# Shaping a nanobody for a PilZ domain-containing protein

The target is a PilZ domain-containing protein from a Gammaproteobacteria bacterium, and the sequence shown may be just one domain of it. The binding site is a patch of beta strands and neighbouring loops, where polar side chains mix with hydrophobic ones. All structures and outcomes here are computer predictions, and none comes from a laboratory measurement.

Target sequence: MEKRWNERKQIQINAMINSTETLISGKTDNIGMGGMYLKIAPGINIHSQHTISVSLSDGDDTVTFKSRIIRVDNDGLALKFADYSPEMLGMLRKLLMDEVDTRARLN

Starting nanobody: QVQLQESGGGLVQAGGSLRLSCAASGSISSINLVGWYRQAPGKEREQVAGILGRSLTNYADSVKGRFTISRDNDTVYLQMNSLKPEDTAVYYCAAALEENEVTSVRNGYWGQGTQVTVSS

Co-folded model of the target and the binder:
């Protein structure tokens, strides 16, 4: 593996957060193998340490990322992934590893 | 002003299927986020499913694999298969009219609800 675990890709992907009281949409700011930062509307009451599910789409597939809230900002959430599934790993690999294959080669 | 109207509820035996519809009227060009909620007697209202745009969906764990949300223009559907008595509730649709993709249905529009009753 050529990328380190804590490296983050700056990418904006539409996201939906499962909530018992309201439906919340968001957009990723960055994503890596261990977590992501998610932009959300200001003023949403969410508690740190809670586990939530975030659904992401790469245009073709929707994959749910179980995540723990590490930090709650006014307009964003810092999330650490939990309970990795084959689907999560597949989407992360697709998002993060394609840059290695497309880096300029001087041939 | 936007109005939402649910339809398709009714009485069905366990194992059966129903298809709910949520039709939007009025100033509907800005509807982007739509959700289905349900409330059973004596329980808090809970999210069942949501759709952002045309294809980003999510589901409550209790209905995943049995319910499918979809959208055709300004009508949102909830296909409910393999219904159980615990699915008995009033089902509501809700929509957010803001065009940005970072929003919630908290301050959006809500339908009047449609009753779904699943007998054993």
């Amino acid at each position: 593996m050529e990328k380190r675990w804590n490296e983050r890709k700056q990418i904006q992907i539409n996201a939906m957060i499962n909530s018992t009281e309201t439906l919340i949409s968001g957009k990723t700011d960055n994503i890596g193998m261990g977590g992501m930062y998610l932009k959300i509307a200001p003023g949403i009451n969410i508690h740190s340490q809670h586990t939530i599910s975030v659904s992401l789409s790469d245009g073709d597939d929707t994959v749910t990322f179980k995540s723990r809230i590490i930090r709650v900002d006014n307009d964003g959430l810092a999330l650490k992934f939990a309970d990795y599934s084959p689907e999560m790993l597949g989407m992360l690999r697709k998002l993060l590893m394609d840059e290695v294959d497309t880096r300029a080669r001087l041939n | 002003q936007v109005q939402l109207q649910e339809s398709g509820g009714g009485l069905v035996q366990a194992g059966g299927s129903l298809r709910l519809s949520c039709a939007a009227s009025g100033s509907i060009s800005s509807i982007n986020l739509v959700g289905w909620y349900r409330q059973a007697p004596g329980k808090e209202r809970e999210q069942v499913a949501g759709i952002l745009g045309r294809s980003l969906t999510n589901y409550a764990d209790s209905v995943k694999g049995r319910f499918t949300i979809s959208r055709d223009n300004d009508t949102v559907y909830l296909q409910m298969n393999s219904l159980k008595p615990e699915d008995t509730a009033v089902y509501y649709c809700a929509a957010a009219l803001e065009e940005n993709e970072v929003t919630s249905v908290r301050n959006g529009y809500w339908g009047q609800g449609t009753q779904v009753t699943v007998s054993s």

Residues are numbered sequentially along each chain, not by an antibody scheme. At the start, the binder's CDR1 loop touches the target's Met16 and Leu23, CDR2 lies across the strands around Met16 and Ser55, and CDR3 pairs backbone to backbone with Leu23 and Ser25. Each trial changes the baseline, meaning the best design so far, and is judged against it.

## Trial 1

What happens on changing the binder's leucine 56 to valine, in CDR2?

Result: Predicted affinity holds about level, and the baseline stays. Leu56 rests on the target's Asn14, Ala15, Met16, Ser55, Leu56, Ser57 and Thr62, while the shorter valine keeps only Met16 and Ser55. New contacts may compensate: the binder's Leu52 meets target Met16, and its Ser55 makes a backbone hydrogen bond to target Thr62.

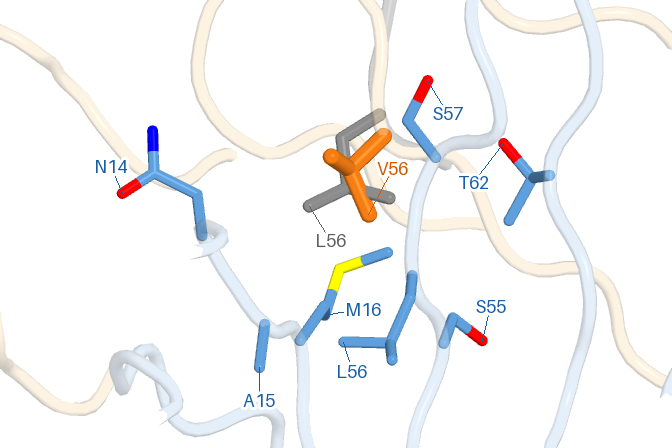
Leucine 56 to valine near the target's Met16, Ser55 and Thr62, with the old side chain gray, the new one orange and target residues blue. These views use one predicted model apiece and draw its polar contacts as dashes; the discussion ignores those that don't recur across predictions.

## Trial 2

How does changing leucine 56 to tyrosine affect the binder?

Result: The change is predicted to weaken binding and is dropped. The variant cannot be placed reliably on the target, so its contacts are unknown. Leucine's seat by target Met16 and Ser55 may be too tight for an aromatic ring.

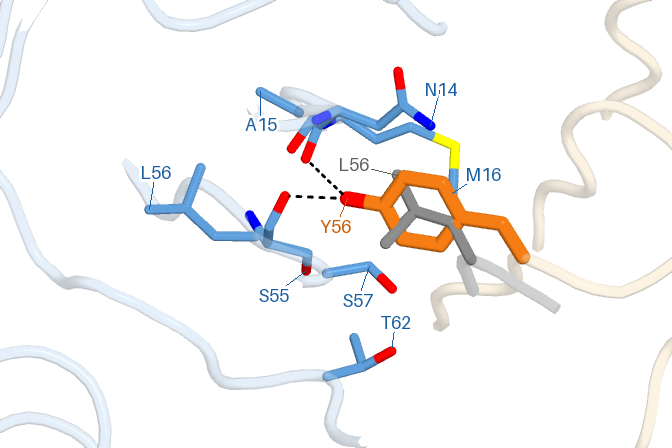
Leucine 56 to tyrosine, with the target's Asn14, Met16 and Ser55.

## Trial 3

What follows from changing asparagine 58 to methionine in CDR2 and serine 104 to tyrosine in CDR3?

Result: Predicted affinity falls, so neither is kept. In the baseline, Asn58 hydrogen-bonds to target Asn18, and Ser104 sits against target Ile24. Methionine lacks asparagine's polar amide and tyrosine is far bulkier than serine, but the complex is too uncertain to show which matters.

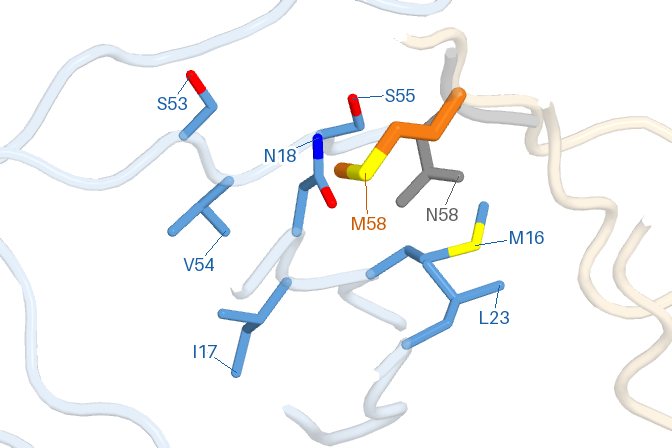
Asparagine 58 to methionine, near the target's Met16, Asn18 and Ser55.

## Trial 4

What does changing valine 105 to arginine do in CDR3?

Result: It is predicted to be tolerated, without a gain, and valine stays. Val105 lies against target Leu23 and pairs with its backbone, whereas arginine finds no lasting partner. The binder's Val102 also leaves target Ala41. Possibly offsetting this, framework residues Tyr37 and Gln47 settle on target Leu23, and Leu52 on target Met16.

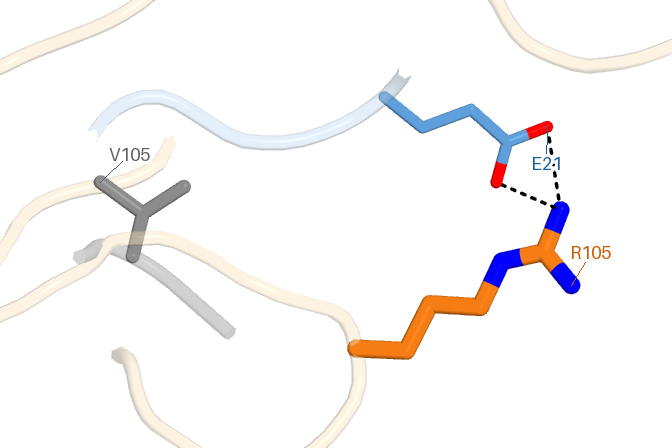
Valine 105 to arginine beside the target's Glu21, with the old binder laid onto the new pose.

## Trial 5

How does the design respond to changing arginine 106 to glycine, in CDR3?

Result: Predicted affinity is essentially unchanged, as is the baseline. Arg106 only grazes target Thr22, so its side chain probably contributes little. Glycine makes a backbone hydrogen bond to that threonine, with no evident benefit.

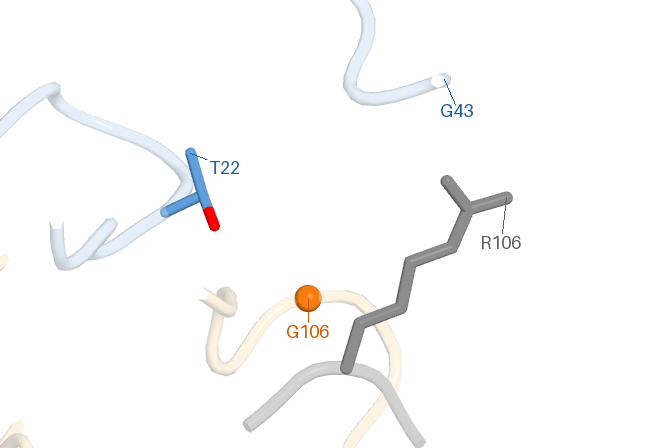
Arginine 106 to glycine, with the target's Thr22 and Gly43.

## Trial 6

What comes of changing threonine 57 to tyrosine and asparagine 58 to arginine, both in CDR2?

Result: The pair is predicted to be damaging and is discarded. Thr57 only brushes the target's Met16, Ser55 and Thr62, while Asn58 bonds to target Asn18. No dependable arrangement emerges for the variant. Two larger side chains may crowd this surface, though their effects cannot be separated.

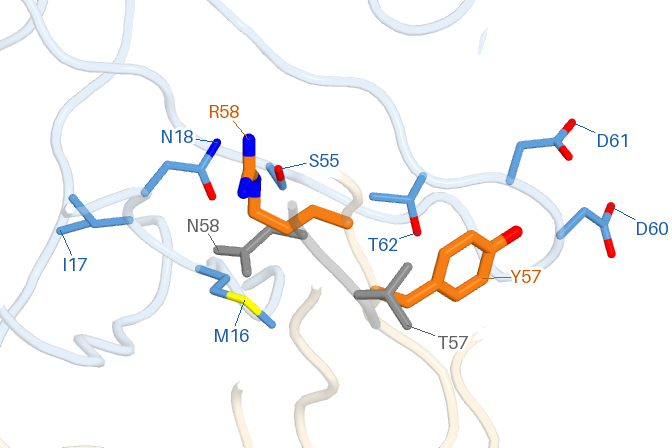
Threonine 57 to tyrosine and asparagine 58 to arginine, near the target's Met16, Asn18, Ser55 and Thr62.

## Trial 7

What is the effect of changing leucine 56 to serine in CDR2 and valine 105 to phenylalanine in CDR3?

Result: Predicted affinity falls sharply, and the baseline stands. Serine offers little to replace leucine's hydrophobic contact with target Met16, and phenylalanine brings a large ring to where valine meets target Leu23. Either could be responsible, and how the variant sits is unresolved.

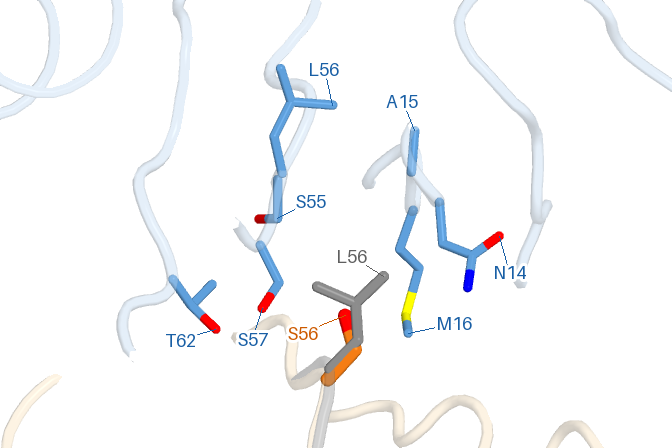
Leucine 56 to serine near the target's Met16 and Ser55, with the variant laid onto the earlier design's pose.

## Trial 8

What happens on changing leucine 56 to isoleucine in CDR2 and threonine 103 to tyrosine in CDR3?

Result: Together they are predicted to strengthen binding, and both enter the baseline. Ile56 retains leucine's contacts with the target's Asn14, Met16, Ser55 and Ser57. Tyr103 keeps the backbone pairing with target Ser25 but loses threonine's additional hydrogen bond there. The binder's Leu52 gains target Ala15 and Met16, and its Ser55 gains a backbone hydrogen bond to target Thr62. CDR2 may be better seated, but neither change can be credited alone.

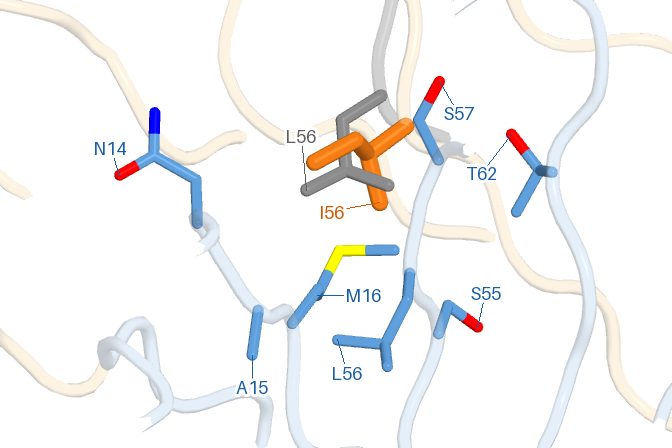
Leucine 56 to isoleucine, among the target's Asn14, Met16, Ser55 and Ser57.

## Trial 9

How does changing tyrosine 103 to isoleucine affect the binder?

Result: Predicted affinity rises markedly, and Ile103 is carried forward. Tyr103 pairs with the backbone of target Ser25, but Ile103 pairs with target Leu23 and nestles against it. In effect, CDR3 slides by two residues. Glu101 takes over the pairing with Ser25, Val102 meets target Ile24 and Ile44, and Val105 and Arg106 release target Leu23 and Thr22. Isoleucine favors strand conformations and suits a leucine neighbour, which plausibly stabilizes this alignment.

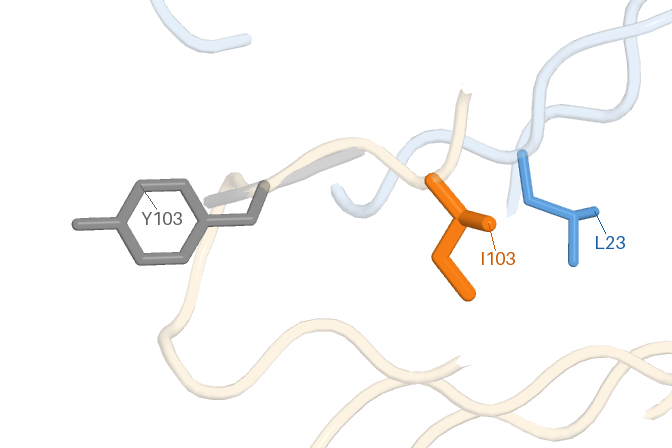
Tyrosine 103 to isoleucine beside the target's Leu23, with the old binder laid onto the new pose.

## Trial 10

What does changing glutamate 101 to tyrosine do in CDR3?

Result: The change is predicted to be neutral and is not adopted. Both residues pair with the backbone of target Ser25, an interaction that needs no particular side chain. Tyrosine also leans on target Ser25 and Ala41, apparently to little effect.

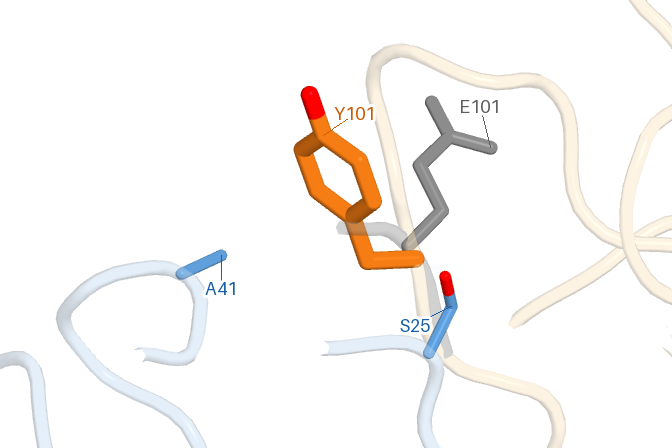
Glutamate 101 to tyrosine, with the target's Ser25 and Ala41.

## Trial 11

What follows from changing valine 105 to arginine in the present baseline?

Result: This is predicted to be advantageous, and Arg105 joins the baseline. Val105 has no stable partner here, whereas arginine forms a salt bridge with target Glu21. The binder's Tyr37 gains contact with target Glu21 and its Ser104 with target Thr22, while Leu52 leaves target Asn14. The contrast with trial 4 probably reflects the shifted CDR3, which frees position 105 and brings the negative charge within reach.

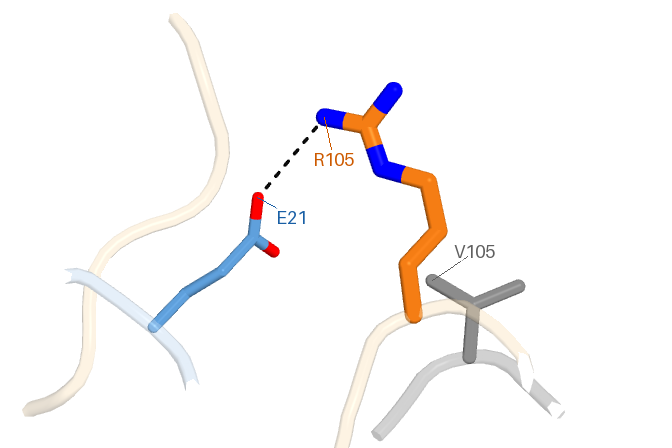
Valine 105 to arginine, with the target's Glu21.

## Trial 12

How does the design respond to changing leucine 52 to isoleucine, in CDR2?

Result: Predicted affinity drops, so leucine remains. Leu52 covers target Ala15 and Met16, while isoleucine touches Met16 and Ser25. The binder's Thr57 loses its backbone hydrogen bond to target Thr62, and Tyr37 loses its packing against target Glu21. The two side chains are equal in size, so shape is the likely cause: isoleucine branches closer to the backbone.

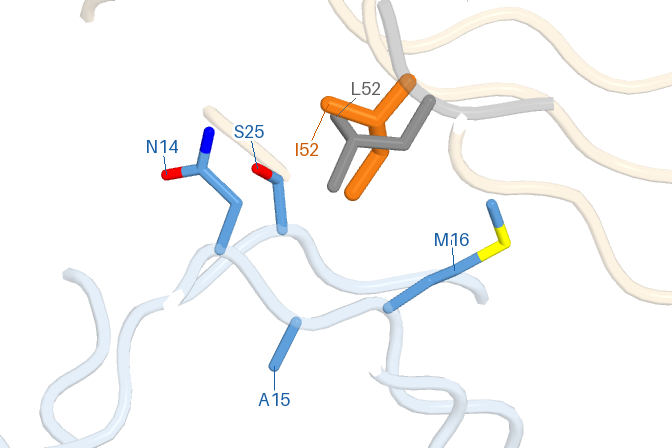
Leucine 52 to isoleucine, near the target's Ala15, Met16 and Ser25.

## Trial 13

What comes of changing leucine 52 to threonine?

Result: It is predicted to weaken binding severely and is set aside. Threonine keeps target Met16 but not Ala15, and the binder's Ser55 and Thr57 both lose their backbone hydrogen bonds to target Thr62. Arg54 newly touches target Asn14, and Asn58 target Met16. A short, polar, beta-branched residue seems unable to hold CDR2 as leucine does.

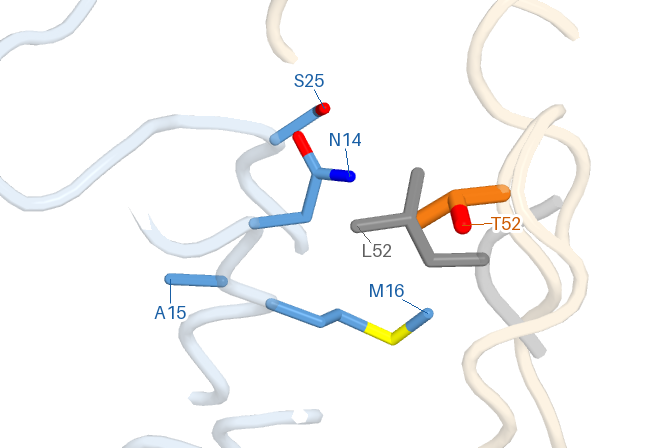
Leucine 52 to threonine, with the target's Asn14, Ala15 and Met16.

## Trial 14

What is the effect of changing glutamate 101 to glycine, in CDR3?

Result: Predicted affinity stays much the same, and Glu101 is retained. Glycine gives up packing against target Ser25 but preserves the backbone pairing and adds another hydrogen bond to that residue. Along with trial 10, this suggests that the main chain does the work here.

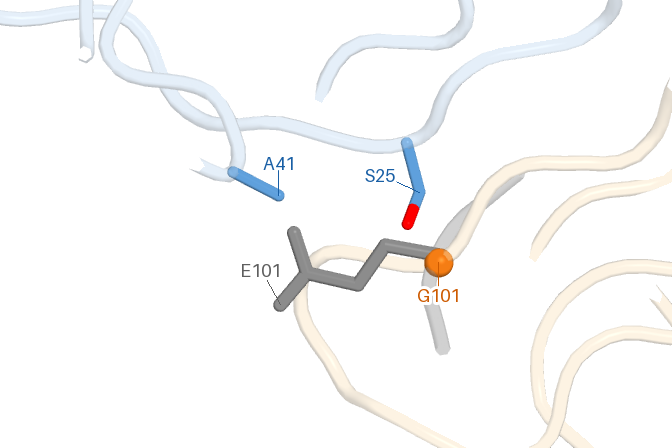
Glutamate 101 to glycine, near the target's Ser25 and Ala41.

## Trial 15

What happens on changing leucine 52 to valine, in CDR2?

Result: The change is predicted to be highly damaging and is not kept. Valine trades target Ala15 for Ser25 while keeping Met16, and the binder's Thr57 again loses its bond to target Thr62. New contacts, from Leu33 and Glu101 to target Ser25 and from Tyr37 to target Leu23, do not compensate. Valine is nonpolar yet fares like threonine, which points to reach and branching more than polarity.

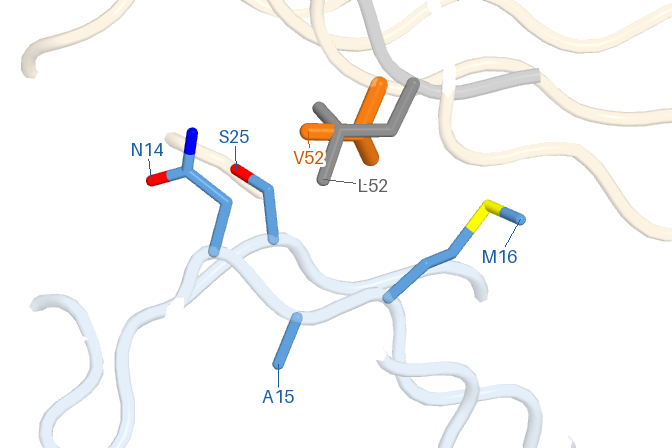
Leucine 52 to valine, with the target's Ala15, Met16 and Ser25.

## Trial 16

What does changing serine 104 to threonine do in CDR3?

Result: Predicted affinity declines, and serine stays. Both residues rest on target Thr22, and the contacts do not explain the difference.

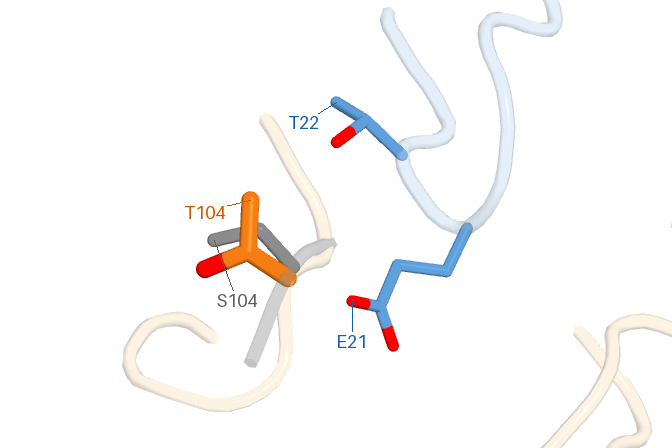
Serine 104 to threonine, beside the target's Glu21 and Thr22.

## Trial 17

How does changing isoleucine 56 to alanine, in CDR2, affect the binder?

Result: Predicted affinity falls steeply, leaving the baseline as it is. Ile56 fits against the target's Asn14, Met16, Ser55 and Ser57, whereas alanine only skims the patch. The binder's Thr57 also loses its backbone bond to target Thr62. A lone methyl group appears too small for a spot that accepts valine, leucine and isoleucine.

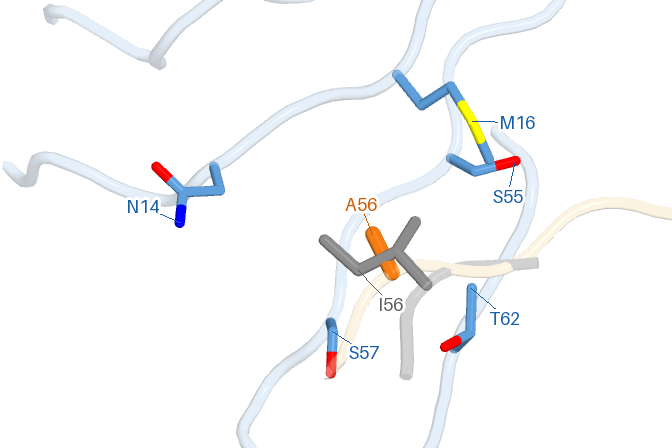
Isoleucine 56 to alanine, among the target's Asn14, Met16, Ser55, Ser57 and Thr62.

## The final design and what the target wants

The best design is that of trial 11. It carries three changes from the start: leucine 56 to isoleucine, threonine 103 to isoleucine and valine 105 to arginine. Its interface is modelled with confidence, and its predicted affinity is far above that of the starting nanobody.

Final nanobody: QVQLQESGGGLVQAGGSLRLSCAASGSISSINLVGWYRQAPGKEREQVAGILGRSITNYADSVKGRFTISRDNDTVYLQMNSLKPEDTAVYYCAAALEENEVISRRNGYWGQGTQVTVSS

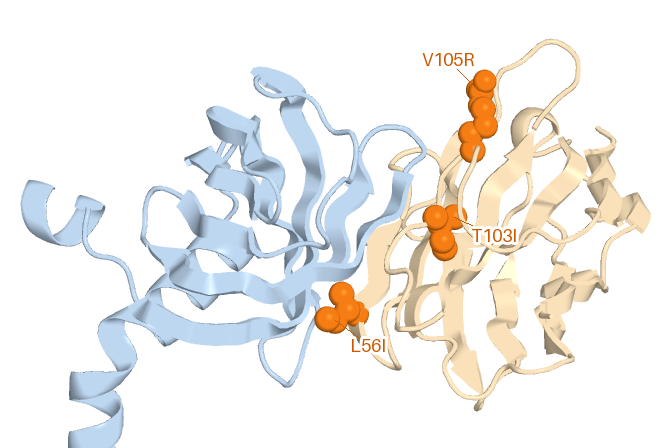
The whole final complex, with the target pale blue, the binder pale orange and side chains that differ from the start as orange spheres.

In CDR2, the predictions favor hydrophobic side chains of the right shape around target Met16. Binder position 52 prefers leucine, and position 56 a medium-sized aliphatic residue such as isoleucine. These appear to support the backbone bonds from positions 55 and 57 to target Thr62. Asn58 bonds to target Asn18, Ser55 and Thr64 and seems worth keeping, although it is never changed alone.

In CDR3, they favor a strand that pairs position 101 with target Ser25 and position 103 with target Leu23. Isoleucine suits 103, Val102 covers target Ile24 and Ile44, and 101 accepts very different side chains. With that alignment, arginine at 105 reaches target Glu21, which also forms a salt bridge with the framework's Arg45.

The predictions argue against isoleucine, valine or threonine at 52, alanine or tyrosine at 56, and threonine in place of Ser104. They also give reason for caution with larger side chains at 57 and 58, though that evidence comes only from paired changes.